The target is a peptidase from Phnomibacter.

Target sequence, possibly a single domain of the protein: MDSANTNTSLSAKRDSLRAILPQWLRSKNFNTTEVIIADLSMHSGLPRMVLMDVLTGKVLDSGMVAHGAGGDAFAATARFSNVPNSYCSSLGRYRIGGSYKGNFGKAYKLHGLDASNSNAFERLVVLHAYDCVPDTIPYPDMICNSLGCPMISYAFLNRLSKKIAASDKPMLLWIIN

Starting minibinder: DIEKDLKETFGVKGKFKVKKVSRSIYVQIESKEKNFDIPVGSNLAGYKILKVYVLQKNDIYLYQLKIE

Predicted starting complex, target first:
């Protein structure tokens, strides 16, 4: 993989999102300073989930994120679907909802805001952790898959949880391709 | 044969997918059955089982093995 070409593509995607984010976040009464973006077109062994400063585009934190196992098993990149029981990830904007304790510890309910992810809450798509997601970059090895949830390491979830808890307004998770 | 050894030695049932990535072999098993005993460190078709992860959603269990 050509890292220079990949980095340029990722920067261009984030710049495009930044052009629309301030107005959209304000209009929906979301946190206007920080967002979480997961680019699931990237290899799963790369830190493809980022916490980004909206104004500057600066990456404040990053980590690996597992995508859903639907489609090809052990695929390094995701297949997308909104269909219940597809076990695929779903593209689009999510409101990060309330926390709860699930089978893998602390988790956040996710509410789909686009047609592509409108079933996310019904599908029990949540932000959660599991120990199969590493904190050090395993690339070129891929990581584990989830059953449709964006799944991250416990350390990364702990850091994101502090940001979510500190936010007076809902935080956005945007899953892109 | 990895799939055969899983069935015969560990009693595993389900849909099997096997993929070699670099020096590792990844095995995915989608099953309706809970808690097959697949110990880390065991021999599987001449490979050592390095990792075993199990995820559940509804009545489906997804076993993910890394072997080498």
């Amino acid at each position: 993989m050509d890292s220079a070409n990949t980095n340029t593509s990722l920067s261009a995607k984030r710049d495009s999102l930044r052009a629309i984010l301030p107005q959209w976040l304000r209009s929906k009464n979301f946190n206007t300073t920080e967002v979480i973006i997961a680019d699931l077109s990237m290899h799963s062994g790369l830190p493809r989930m980022v916490l980004m400063d909206v104004l500057t585009g600066k990456v404040l934190d990053s980590g690996m994120v597992a995508h859903g196992a639907g489609g090809d098993a052990f695929a390094a990149t995701a297949r997308f679907s909104n269909v219940p029981n597809s076990y695929c990830s779903s593209l689009g904007r999510y409101r990060i909802g309330g926390s709860y304790k699930g089978n893998f510890g602390k988790a956040y309910k996710l509410h789909g805001l686009d047609a592509s992810n409108s079933n996310a809450f019904e599908r029990l798509v949540v932000l959660h952790a599991y120990d199969c997601v590493p904190d050090t970059i395993p690339y070129p090895d891929m990581i584990c898959n989830s059953l449709g949830c964006p799944m991250i390491s416990y350390a990364f979830l702990n850091r994101l949880s502090k940001k979510i808890a500190a936010s007076d307004k809902p935080m956005l998770l945007w899953i892109i391709n | 044969d990895i799939e055969k050894d899983l069935k015969e030695t560990f009693g595993v049932k389900g849909k099997f997918k096997v993929k070699k990535v670099s020096r590792s072999i990844y095995v995915q098993i989608e099953s309706k059955e809970k808690n097959f005993d697949i110990p880390v460190g065991s021999n599987l078709a001449g490979y050592k089982i390095l990792k075993v992860y199990v995820l559940q959603k509804n009545d489906i269990y997804l076993y993910q093995l890394k072997i080498e």

All structures and binding outcomes here come from prediction, not from experiment.

## Design 1

With Lys17Asp/Lys57Glu/Gln64Lys, computed binding goes down. In the parent (the best design so far, here the starting one), these residues hydrogen-bond to the target backbone at Gly71, Arg123 and Asn145, respectively. The mutant cannot be placed reliably. Carboxylates cannot replace lysines as hydrogen-bond donors, which may contribute, but the three effects are inseparable.

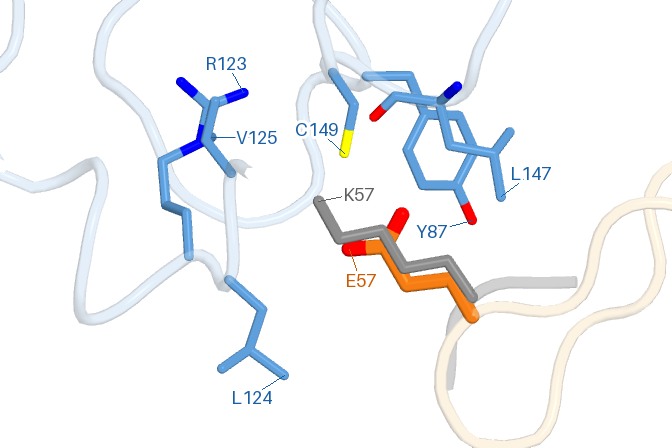
Lys57Glu near target Arg123, Leu124 and Leu147, with the old side chain gray, the new one orange and target residues blue. Dashes in these pictures mark polar contacts in a single prediction; the discussion ignores those that don't recur across predictions.

## Design 2

Computed binding goes down for Leu55Met/Gln64Glu. The parent's Leu55 sits in a largely hydrophobic patch of target Phe104, Tyr130, Ser146 and Met151, while the mutant has no dependable bound model. Flexible methionine may fit less well, or glutamate may be a poor partner for the backbone of target Asn145.

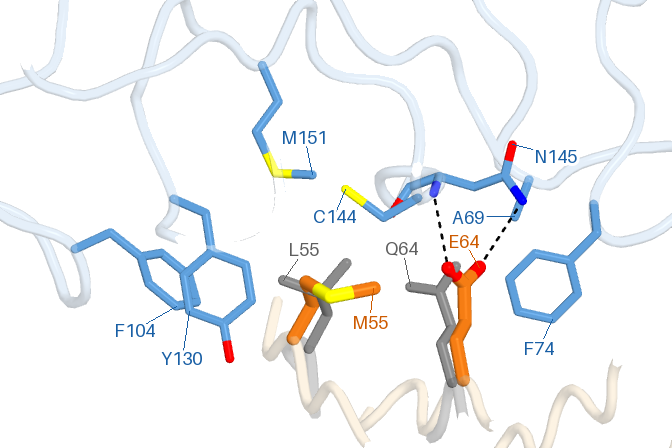
Leu55Met/Gln64Glu with target Phe104, Tyr130, Asn145 and Met151.

## Design 3

Lys17His/Tyr26Phe/Leu62Ile sends computed binding down. In the parent, Lys17 bonds to target Gly71, Tyr26 rests against target Phe74 and Met142, and Leu62 meets target Leu147. The mutant's position is too uncertain to show which contact suffers.

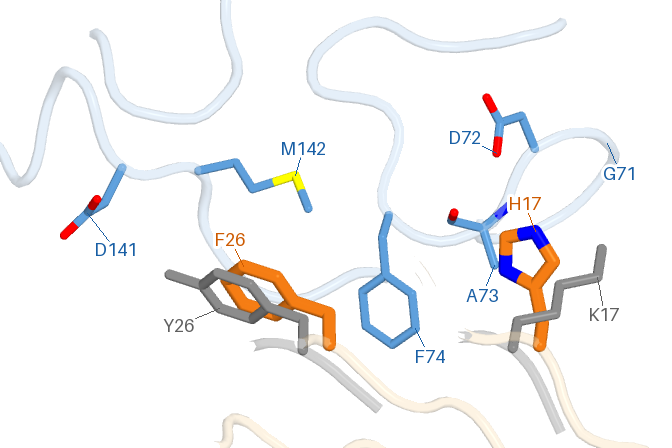
Tyr26Phe and Lys17His with target Gly71, Phe74 and Met142.

## Design 4

With Lys19Ala/Tyr26Phe/Ile60Val, computed binding goes up sharply, and this becomes the parent. Binder Ala19 still touches target Phe74, and Phe26 keeps the tyrosine's contacts with target Phe74 and Met142. Val60 settles against target Tyr87, which isoleucine only grazed. Elsewhere, binder Ser22 gains a hydrogen bond to target Asp141 and Leu62 reaches target Ala69 and Asn145, while Gln64 loses its backbone bond.

Trimming these side chains may let the sheet seat better, though no single mutation can take the credit. Tyr26Phe also appears in design 3, so a losing combination need not rule out its members.

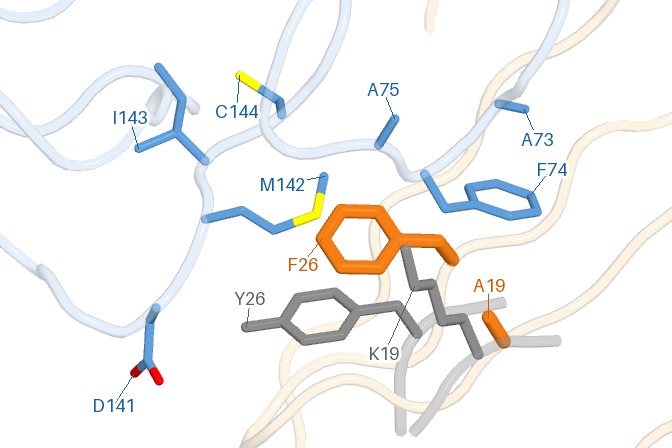
Tyr26Phe and Lys19Ala with target Phe74, Asp141 and Met142.

## Design 5

Gln64His leaves computed binding about level, so the parent keeps glutamine. Both side chains lie against target Cys144, suggesting that this contact accepts either an amide or a small polar ring.

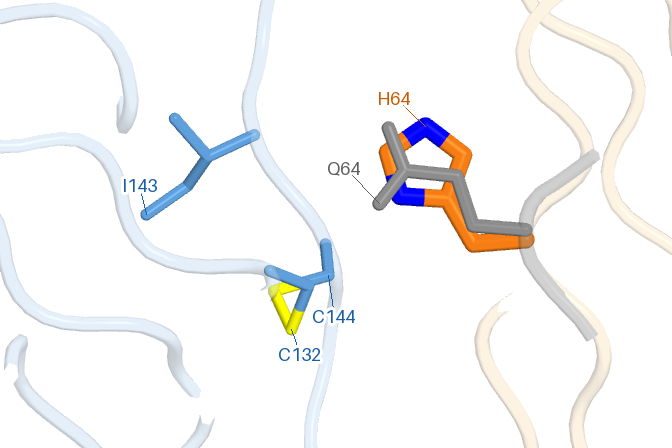
Gln64His beside target Cys132, Ile143 and Cys144.

## Design 6

Computed binding goes far down with Val54Tyr, and no reliable complex emerges. The parent's Val54 hydrogen-bonds to target Tyr130 through its own backbone, which tyrosine could do too in principle. Perhaps the large ring crowds its surroundings or disturbs the strand presenting that backbone.

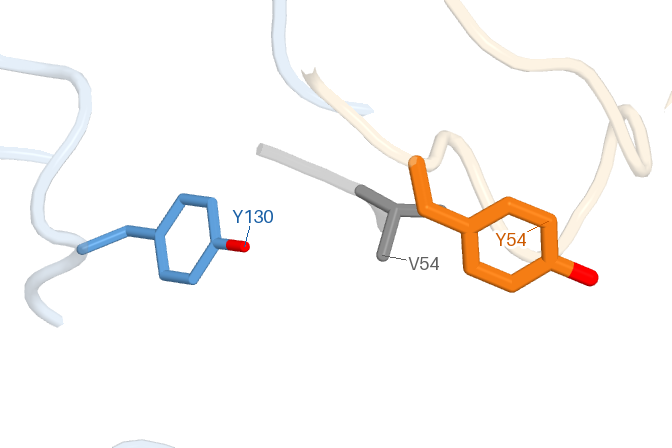
Val54Tyr beside target Tyr130.

## Design 7

Tyr53Arg takes computed binding down steeply. Like tyrosine, arginine lies along target Tyr130, Asp131 and Cys132, and it even adds a salt bridge to Asp131. Other contacts rearrange, with binder Phe26 leaving target Met142 and binder Leu55 leaving target Ser146. The charge pair apparently cannot make up for losing a flat aromatic surface.

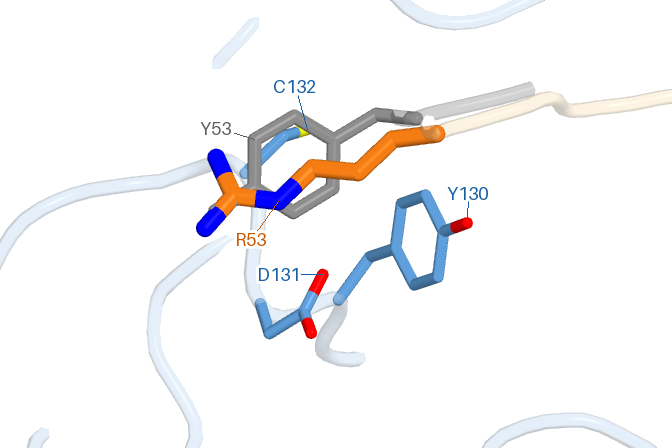
Tyr53Arg with target Tyr130, Asp131 and Cys132.

## Design 8

With Leu62Arg, computed binding goes down a long way. The parent's leucine nestles among target Ala69, Asn145, Ser146 and Leu147. Arginine retains Leu147 and bonds to the backbone of target Gly70, but the binder shifts, pulling its Ala19 off target Phe74 and its Val60 off target Tyr87. Accommodating a long, charged side chain probably costs more than the new hydrogen bonding returns.

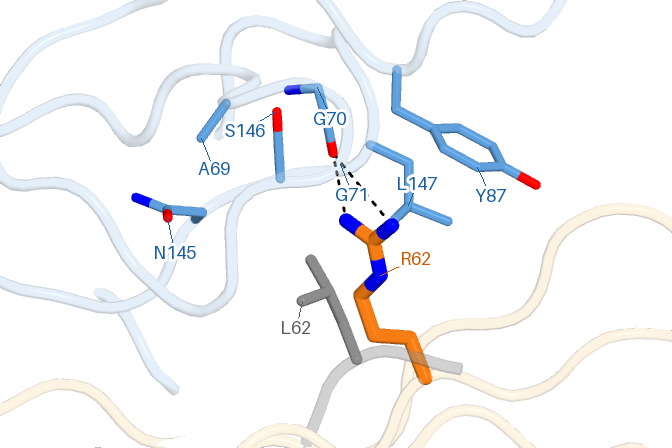
Leu62Arg among target Ala69, Gly70, Asn145 and Leu147.

## Design 9

Val27Ala brings computed binding down. Either residue only brushes target Phe74, so direct contacts do not explain the result. An indirect effect on the sheet is possible: among several changes elsewhere, binder Asn58 loses its hydrogen bond to target Asn85, while binder Gln28 gains one to target Asn145.

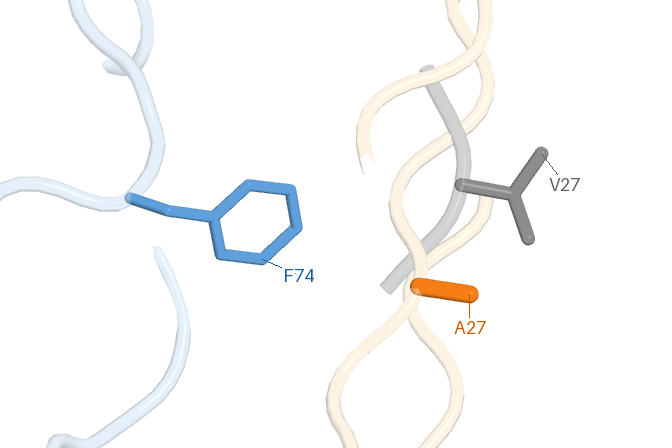
Val27Ala near target Phe74.

## Design 10

Computed binding goes up with Gln28Arg/Tyr53Met, and both mutations enter the parent. Binder Arg28 keeps glutamine's contact with target Phe74 and adds a hydrogen bond to the backbone of target Gly70. Met53 covers the same target residues as tyrosine, Tyr130 through Cys132. Arginine's reach and donor groups plausibly suit the target's glycine-rich loop, but this comparison alone cannot separate the mutations.

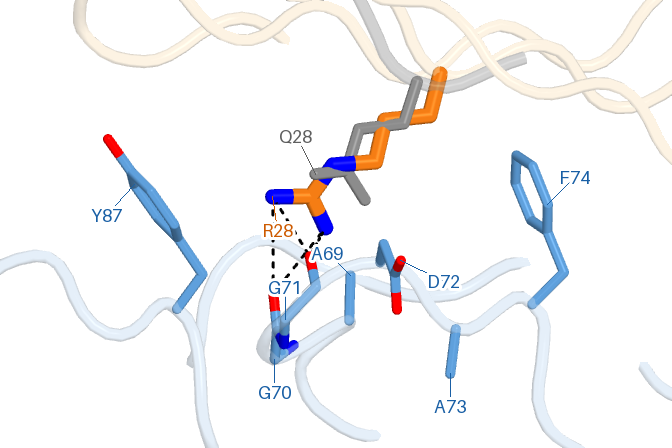
Gln28Arg with target Gly70, Gly71 and Phe74.

## Design 11

Phe26Ser/Val60Ala drives computed binding sharply down, leaving the binder without a trustworthy placement. In the parent, Phe26 covers target Phe74, Met142, Ile143 and Cys144, and Val60 touches target Tyr87 and Leu147. Shrinking both likely removes too much hydrophobic surface, though the share of each is unknown.

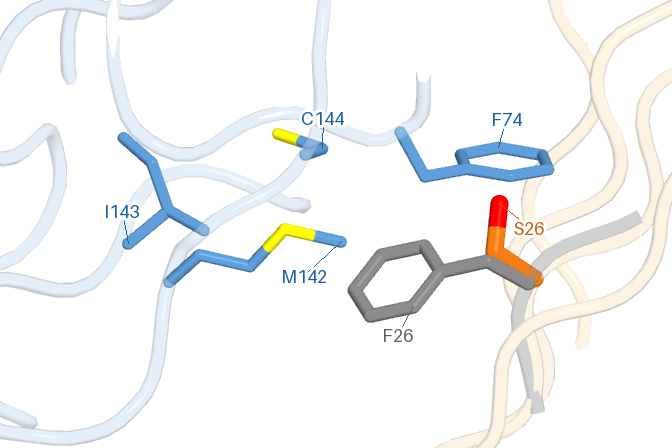
Phe26Ser, overlaid on the parent's pose, with target Phe74, Met142, Ile143 and Cys144.

## Design 12

With Met53Tyr, computed binding goes up, giving a new parent. The restored tyrosine touches the same target Tyr130, Asp131 and Cys132, presumably with a better-fitting shape. Binder Lys17 also regains its bond to target Gly71, and binder Val21 and Phe26 trade target Met142 for Phe74 and Ala73, respectively.

This sequence differs from design 4 only by Gln28Arg, which isolates the arginine as beneficial. The methionine was a handicap carried along with it.

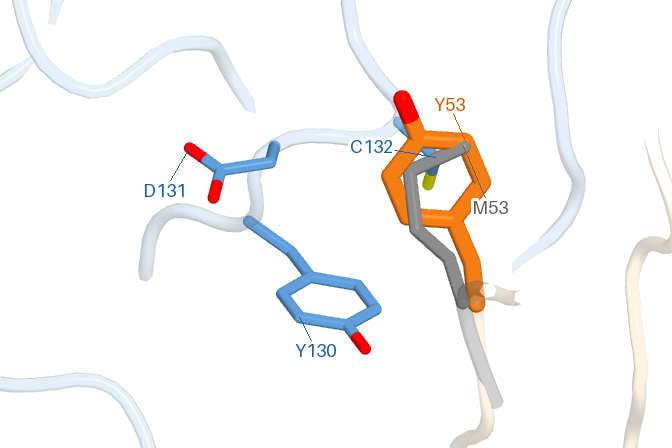
Met53Tyr against target Tyr130, Asp131 and Cys132.

## Design 13

Computed binding is essentially unchanged by Tyr53Phe, and tyrosine stays. Phenylalanine preserves the contacts with target Tyr130, Asp131 and Cys132, suggesting that the ring matters and the hydroxyl adds little.

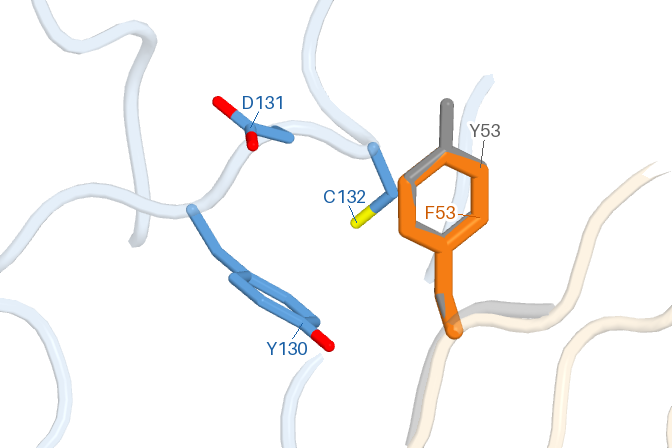
Tyr53Phe alongside target Tyr130, Asp131 and Cys132.

## Design 14

For Val60Ile/Leu62Ile, computed binding goes far down. The parent's Val60 contacts target Tyr87 and Leu147, and its Leu62 contacts target Ala73, Asn145 and Leu147. The mutant's docking is uncertain. The starting design docks with Ile60, whereas both designs carrying Ile62 lack a reliable pose. That casts suspicion on branching near the backbone at position 62, although neither design tests it alone.

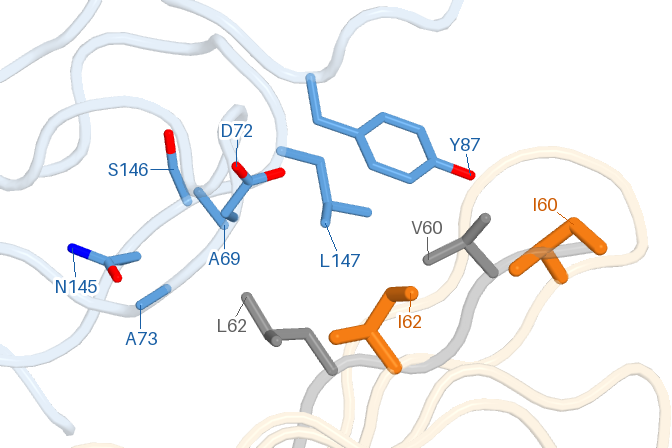
Val60Ile/Leu62Ile with target Ala73, Tyr87, Asn145 and Leu147.

## Design 15

Tyr53Asp pushes computed binding down heavily. Aspartate still reaches target Cys132 but loses Tyr130 and Asp131, and binder Lys17 lets go of target Gly71. A short acid probably covers too little of this surface and may be repelled by target Asp131. Both charges have now fared poorly here.

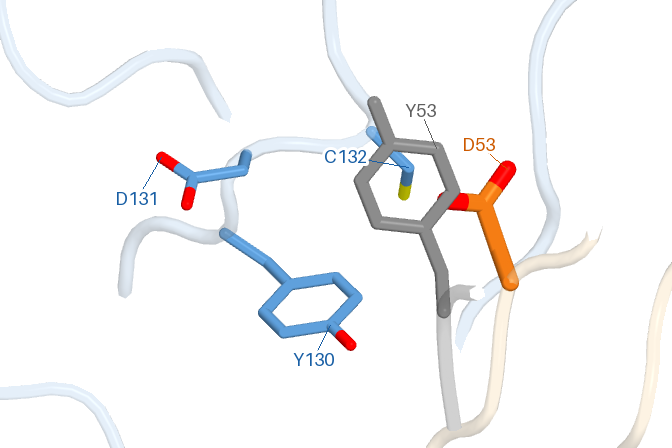
Tyr53Asp near target Tyr130, Asp131 and Cys132.

## Design 16

With Phe26Val, computed binding goes down. Valine keeps target Phe74 but exchanges Ala73 for Ala75, while binder Lys17 and Arg28 both lose contact with target Gly71. The larger ring may help hold the sheet in position against this loop.

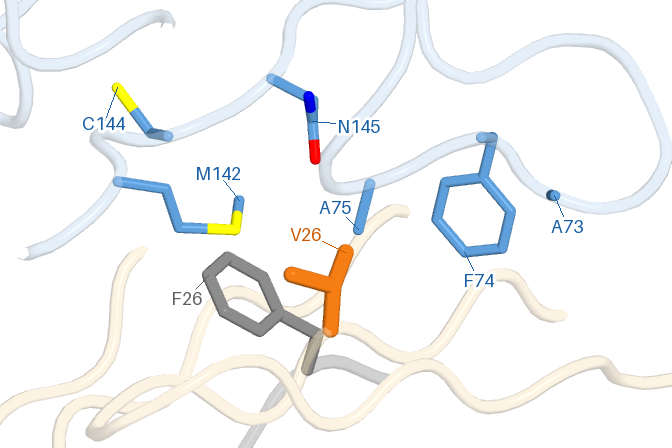
Phe26Val with target Ala73, Phe74 and Ala75.

The best design overall is design 12, which carries Lys19Ala/Tyr26Phe/Gln28Arg/Ile60Val. Its computed binding is far above the starting design's, and its interface is confidently predicted.

Final sequence: DIEKDLKETFGVKGKFKVAKVSRSIFVRIESKEKNFDIPVGSNLAGYKILKVYVLQKNDVYLYQLKIE

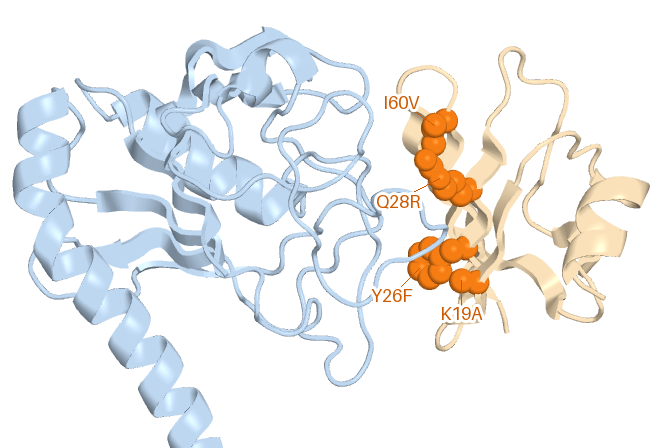
The final complex, with the target pale blue, the binder pale orange and side chains that differ from the start as orange spheres.

Against this target, the predictions favor aromatic rings at two binder positions: phenylalanine at 26 against target Ala73 and Phe74, and tyrosine or phenylalanine at 53 along target Tyr130 to Cys132. They also favor keeping the aliphatic Leu55, Val60 and Leu62 around target Leu147, and Val54, whose backbone bonds to target Tyr130.

Among polar residues, arginine is preferred at 28, where it ends up lying along target Gly71 to Ala73. The best model also has hydrogen bonds from binder Lys17 to the backbone of target Gly71, from Lys57 to that of target Arg123 and Leu124, and from Asn58 to target Asn85 and Tyr87, although none of these three is tested alone.

The predictions disfavor a charge at 53, arginine and possibly isoleucine at 62, a bulky ring at 54, and smaller side chains at 26 or 27. At 53 and 62 especially, they favor a well-fitting uncharged side chain over an extra salt bridge or hydrogen bond.